Researcher: The target is a phospholipid/glycerol acyltransferase domain-containing protein from Mucilaginibacter, possibly just one domain of it: MLYPKNNALMKWVFDTYVKRLVGKTFHEFLYNEVGVDSNKSVLLVANHFSFWDGLILYILNMKLLHKKFHVMILEDTAKREGMLRYAGAFSVSKNSRDVLESLNYAAEILNQPGNLLLMFPQGKLYSNFVSRVTFEQGLLKVMQKAEGKFQLLFAATFIQYFKHKKPSVTVYLKADDKGRGYQTIDELQSAYQQHYDAAKLQQTEIDIK

The starting design is a 70-residue minibinder: SESDIKIDKEELYEFFIKELRKLGRDSLEKLLKVAERDKKNHEDNGGEDGPTYQLYQVLVKAIKQVLKEQ

In silico complex, binder last:
């Protein structure tokens, strides 16, 4: 398992680069506000459809959530994109022992109020406009392992060009009220799906003049 | 899933020069040591052309230039 790298200067390099890269790539970066509890960690649950997903939410954290960012990524990605580890990325592999170690580490992140953990429950890339957002079991296992208080946030992200040469990104955030109240992965998936479906509808109703 | 984004090396270099001039000599020297180590590690793990390697190349060059100015 590959852990985050702790180096403030390399994190500064990454932050500087990513802010410029995202700023050049997207015409607009749109999001709604949500209340953030200073006494809780944040578990951010998001759809996964592009290279940009983690970077978008990293920038969103800088703008809105102001937590110490962490994200679980595939081991091959962590090896190839080593800079991500200065931004709080840690690895998971297909090895069953490494999966358990990664889930335990994710749960420990949630035990610290200053932390944010980003998870993509789909487990791999899918279309931005799927009819069903599939959930793997790992998310619920992390939530059940966490002993500390965390705030659950749902993010539904969409990227579209509209009338512009550069695409725009819109992030639809919802604070979930149940937190640890979910008993099954299907219950959790259904709660996220409801948010995703509402966000997708809102995205299709954007007036393009 | 590995969509490489082309980086304008000259534009990135000038951007880093501008930001790196805000750092003191001690911070620049520490950053250079880590950036050179990470660049070498990327080379040793079969890193070919790509935005991460290009980022290391431009970063190391920019740090050395700013140190030379100080």
């Amino acid at each position: 398992m590959l852990y985050p790298k702790n180096n403030a200067l390399m994190k500064w390099v990454f932050d500087t680069y990513v802010k410029r890269l995202v700023g050049k790539t997207f015409h607009e970066f749109l999001y709604n506000e949500v209340g953030v509890d200073s006494n809780k960690s944040v578990l951010l649950v998001a759809n996964h459809f592009s290279f940009w997903d983690g970077l978008i939410l990293y920038i969103l954290n800088m703008k809105l959530l102001h937590k110490k960012f962490h994200v679980m990524i595939l081991e091959d990605t962590a090896k190839r994109e080593g800079m991500l580890r200065y931004a709080g990325a840690f690895s998971v592999s297909k090895n069953s022992r490494d999966v358990l170690e990664s889930l335990n580490y994710a749960a420990e992140i949630l035990n610290q109020p200053g932390n944010l953990l980003l998870m993509f429950p789909q487990g791999k890339l899918y279309s931005n406009f799927v009819s069903r957002v599939t959930f793997e079991q790992g998310l619920l296992k992390v939530m059940q392992k966490a002993e500390g208080k965390f705030q659950l946030l749902f993010a539904a992200t969409f990227i579209q060009y509209f009338k512009h040469k550069k695409p725009s990104v819109t992030v639809y955030l919802k604070a979930d009220d149940k937190g640890r109240g979910y008993q099954t992965i299907d219950e959790l998936q259904s709660a996220y799906q409801q948010h995703y479906d509402a966000a997708k509808l809102q995205q299709t109703e954007i007036d393009i003049k | 899933s590995e969509s490489d984004i082309k980086i304008d090396k000259e534009e990135l270099y000038e951007f880093f020069i501008k930001e790196l001039r805000k750092l003191g000599r001690d911070s620049l020297e520490k950053l250079l040591k880590v950036a050179e180590r990470d660049k070498k590690n990327h080379e040793d793990n079969g890193g070919e052309d790509g935005p991460t390697y290009q980022l290391y190349q431009v970063l190391v060059k920019a740090i050395k230039q700013v140190l030379k100015e100080q």

How does it sit?

Modeller: The structures and binding outcomes here are all computed predictions, not measurements. The binder's three helices meet a largely helical surface. Binder Leu31 lies against target Leu9, Met10 and Val13, with binder Phe16 and Leu59 also reaching Val13. Binder Leu12 and Leu55 touch target Tyr17, while binder Glu11 forms salt bridges with target Arg20 and Lys24.

Researcher: With that as the baseline, what does the binder edit p.Leu59Lys do?

Modeller: Predicted affinity falls sharply. Leu59, in helix 3, rests against target Val13, whereas the lysine variant has no reliable pose. Burying a charge against a nonpolar surface is probably costly.

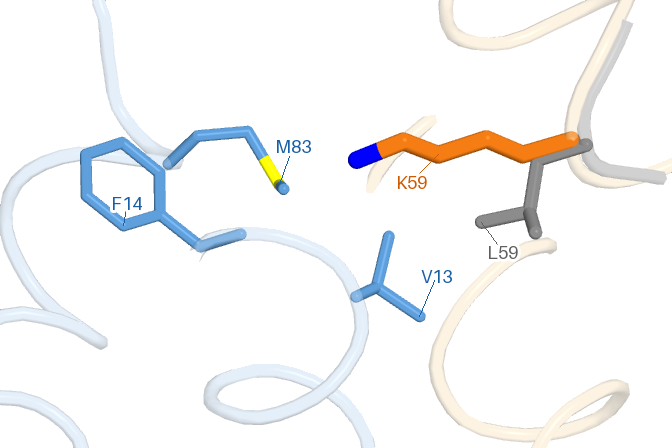
Close-up of p.Leu59Lys laid onto the baseline pose, with the old side chain gray, the new one orange, and target Val13, Phe14 and Met83 blue. The close-ups each come from a single predicted structure, whose polar contacts are dashed; a bond that most other predictions lack is treated as absent in the text.

Researcher: And p.Val34Gln, in helix 2?

Modeller: It scores about level with the baseline. Glutamine keeps valine's contact with target Met10 and adds hydrogen bonds to target Asn7 and Tyr86. These may only repay the cost of removing water from the amide.

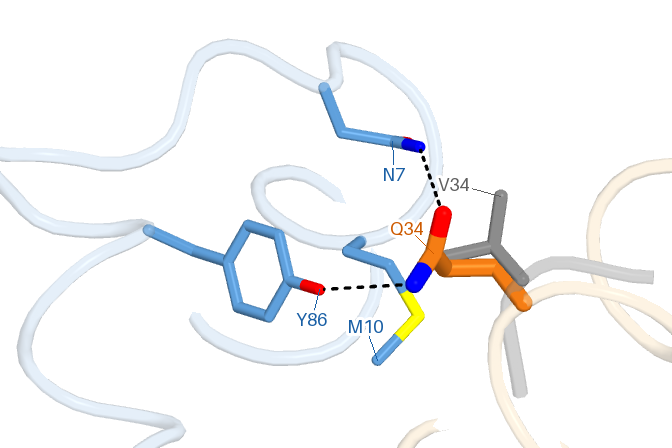
The p.Val34Gln edit with target Asn7, Met10 and Tyr86.

Researcher: What about p.Ser3Trp + p.Val34Ile?

Modeller: Predicted affinity is essentially unchanged. Binder loop position 3 makes no lasting target contact with either side chain, and isoleucine meets target Met10 as valine does. Neither edit is kept.

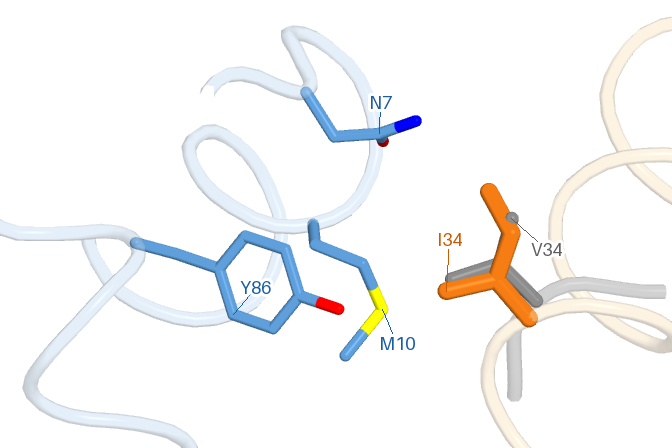
The p.Val34Ile edit with target Asn7, Met10 and Tyr86.

Researcher: How does p.Leu31Tyr + p.Asp38Phe fare?

Modeller: It is a far poorer predicted binder, and the pose shifts. In helix 2, Tyr31 keeps target Leu9 but trades Met10 and Val13 for Trp12. Phe38 touches target Met10, giving up aspartate's hydrogen bond and packing with target Tyr86. Binder Thr52 also loses its hydrogen bond to target Glu81, and binder Leu55 leaves target Tyr17. The added bulk may displace the binder, though neither edit can be blamed alone.

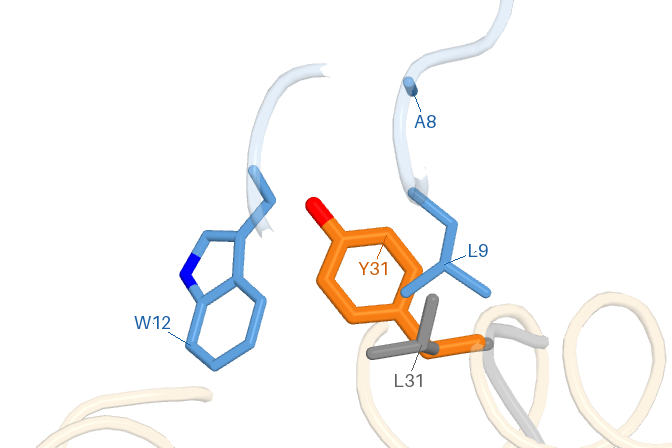
The p.Leu31Tyr edit with target Ala8, Leu9 and Trp12, the old binder laid onto the new pose.

Researcher: What happens with p.Ser27Ala?

Modeller: The calculation has no real preference. Ser27, in helix 2, sits against target Leu9, which alanine only grazes, so that contact seems to matter little.

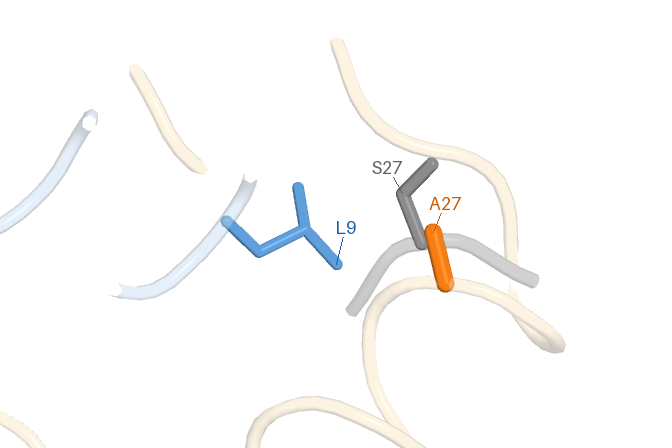
The p.Ser27Ala edit beside target Leu9.

Researcher: And p.Leu59Ala?

Modeller: It scores far below the baseline. Alanine loses leucine's contact with target Val13. Since no charge is introduced, this suggests that the nonpolar bulk itself matters.

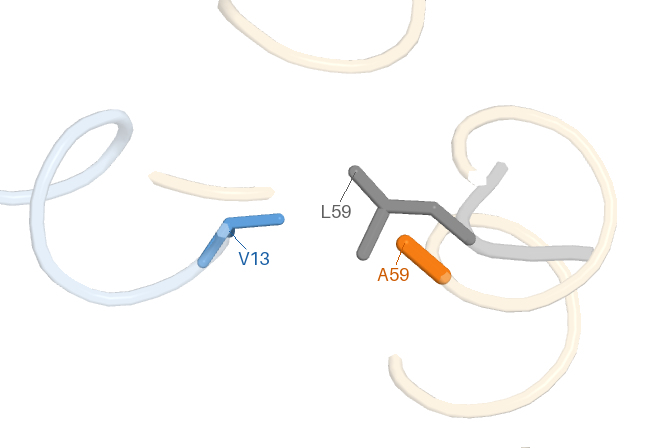
The p.Leu59Ala edit with target Val13.

Researcher: What does p.Gly50Ser do?

Modeller: Predicted affinity rises, and this becomes the baseline. Neither residue at this loop position touches the target consistently, so contacts don't explain the gain. Serine might restrict the loop's flexibility before helix 3.

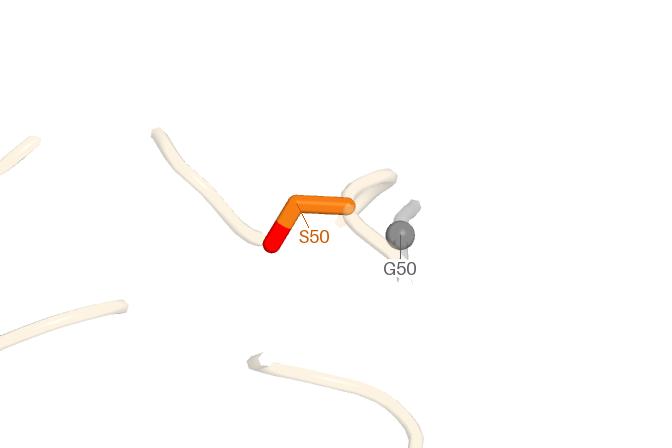
The p.Gly50Ser edit, with no target residue near enough to draw.

Researcher: With Ser50 in place, how about p.Phe15Gln?

Modeller: It is inferior by the score. Phe15, in helix 1, lies against target Thr16 and Arg20, and glutamine retains only Thr16. Binder Phe16 gains contact with that threonine, while binder Ser27 loses target Leu9. A flat ring may cover this patch better than a flexible amide.

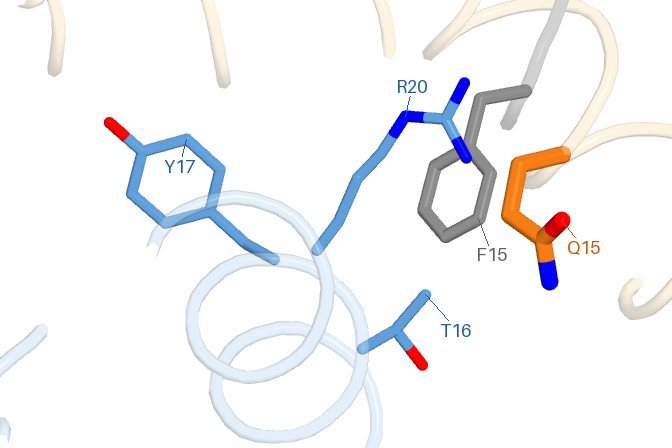
The p.Phe15Gln edit with target Thr16, Tyr17 and Arg20.

Researcher: What about p.Leu59Gly?

Modeller: The calculation strongly disfavors it. The side chain that meets target Val13 is gone, and the binder cannot be placed with confidence. Glycine may also loosen helix 3, but lost nonpolar packing is the likely cause shared with lysine and alanine.

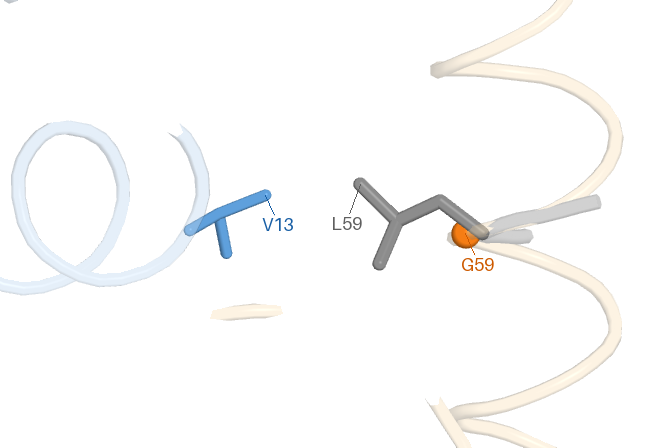
The p.Leu59Gly edit with target Val13.

Researcher: And p.Arg37Tyr?

Modeller: Predicted affinity holds about steady. Arg37, in helix 2, hydrogen-bonds to target Tyr86 but sits near the similarly charged target Lys5. Tyrosine has no persistent contact, so losing the bond and relieving the repulsion may cancel. Arginine stays.

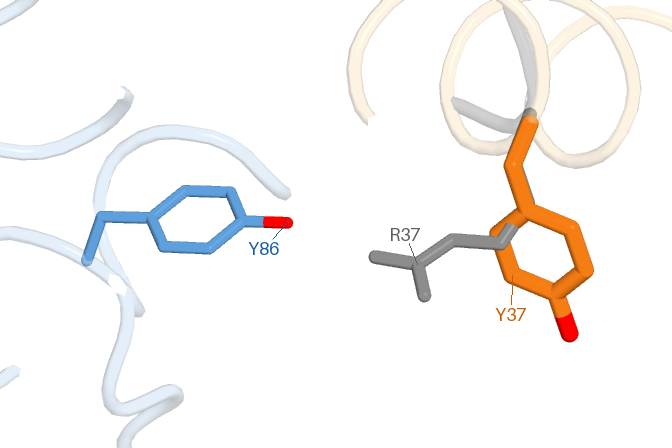
The p.Arg37Tyr edit with target Tyr86.

Researcher: How does the trial of p.Leu12Ala + p.Phe15His turn out?

Modeller: It is a far better predicted binder, and both edits enter the baseline. In helix 1, Ala12 only brushes target Tyr17, where leucine packs against it. His15 keeps the contacts with target Thr16 and Arg20, adds packing against Tyr17, and hydrogen-bonds to Thr16 and the Tyr17 backbone. Binder Glu11, Phe16 and Leu23 gain packing with target Lys24, Tyr17 and Leu9 respectively, though binder Ile5 loses target Trp52.

Histidine offers both a flat ring and polar nitrogens, and the smaller alanine may let the helix settle closer. Neither edit appears alone, so the credit belongs to the pair.

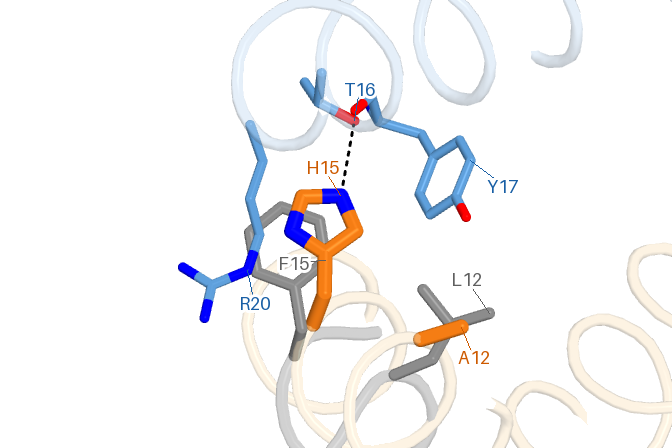
The p.Leu12Ala + p.Phe15His edits with target Thr16, Tyr17 and Arg20.

Researcher: What comes of p.Asn45Met?

Modeller: It roughly ties with the baseline by the score and is not kept. Methionine reaches from helix 2 to target Lys79, where asparagine has no regular partner. Contact between two flexible side chains may be worth little.

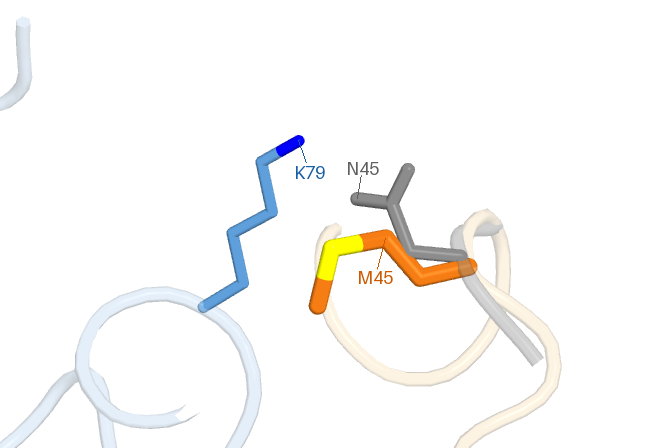
The p.Asn45Met edit beside target Lys79.

Researcher: And p.Lys6Glu?

Modeller: The calculation is indifferent. Neither residue engages the target steadily from this loop, which probably explains why reversing the charge matters so little.

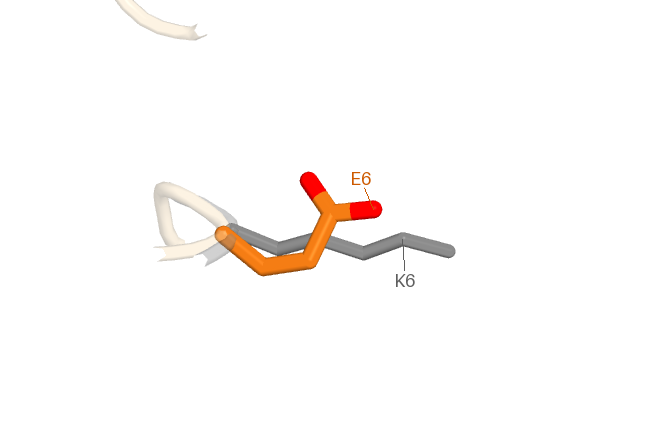
The p.Lys6Glu edit, with no target residue close enough to show.

Researcher: What does p.Pro51Val do?

Modeller: It scores above the baseline and is carried forward. Pro51, at the start of helix 3, has no stable target contact, whereas the valine backbone hydrogen-bonds to target Glu81. Proline lacks a backbone NH, so supplying one plausibly helps. The adjoining binder loop also engages target Arg80: Asp49 forms a salt bridge, and Ser50 lies against it and bonds to its backbone. Binder His42 loses its packing there.

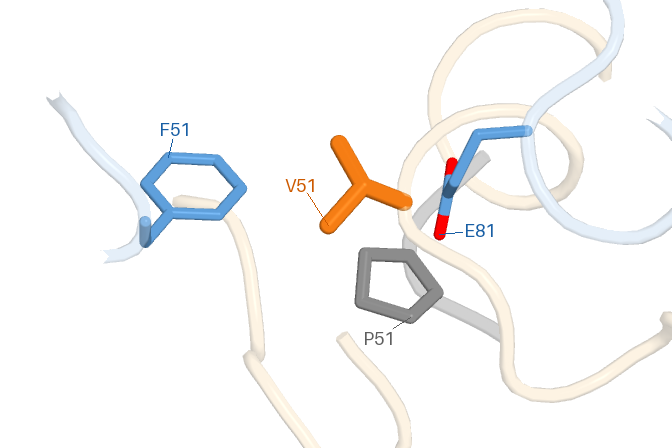
The p.Pro51Val edit with target Phe51 and Glu81.

Researcher: How about p.Ser1Gln + p.Ile7Thr?

Modeller: Predicted affinity falls, so the baseline stands. Both are loop positions. Residue 1 has no lasting target contact either way, while Thr7 loses isoleucine's light touch on target Tyr17. Binder Ile5 and Leu23 come away from target Phe51 and Leu9, and binder Glu11 loses its salt bridge to target Arg20. Ile7 may help position this region, but the trial doesn't separate the edits.

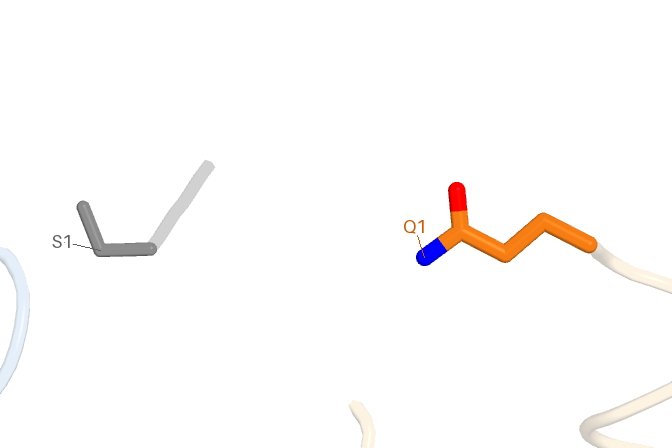
The p.Ser1Gln edit, the old binder laid onto the new pose, with no target residue near enough to draw.

Researcher: Which design is best overall?

Modeller: The one carrying p.Leu12Ala + p.Phe15His + p.Gly50Ser + p.Pro51Val, which scores far above the start and has a confidently predicted interface: SESDIKIDKEEAYEHFIKELRKLGRDSLEKLLKVAERDKKNHEDNGGEDSVTYQLYQVLVKAIKQVLKEQ

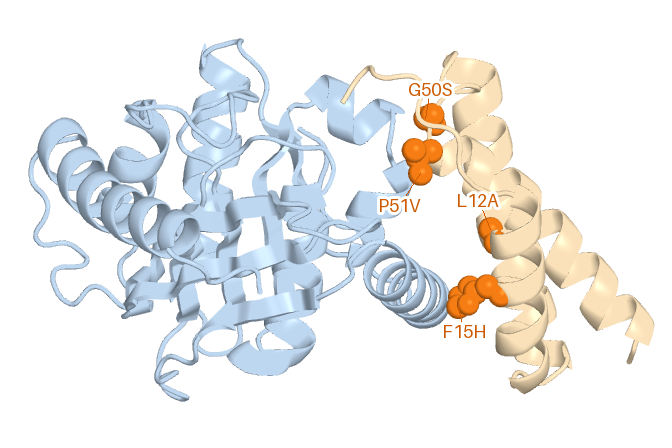
The final complex, with the target pale blue, the binder pale orange, and side chains that differ from the start as orange spheres.

Researcher: So what does this target want from a binder?

Modeller: The predictions favor a nonpolar center over target Leu9, Met10 and Val13, supplied by binder Phe16, Leu31 and, most clearly, Leu59. Beside target Thr16, Tyr17 and Arg20, they favor a hydrogen-bonding ring at binder position 15 paired with a small residue at 12. Near target Arg80 and Glu81, they favor binder Ser50 and a residue with a backbone NH at 51. Acidic binder residues Glu11, Asp38 and Asp49 meet the surrounding positive charges, while extra contacts from binder positions 34 and 45 bring no clear predicted gain.

They disfavor lysine or very small residues at binder position 59, glutamine at 15, bulky aromatics at 31 and 38 together, and glutamine at 1 combined with threonine at 7.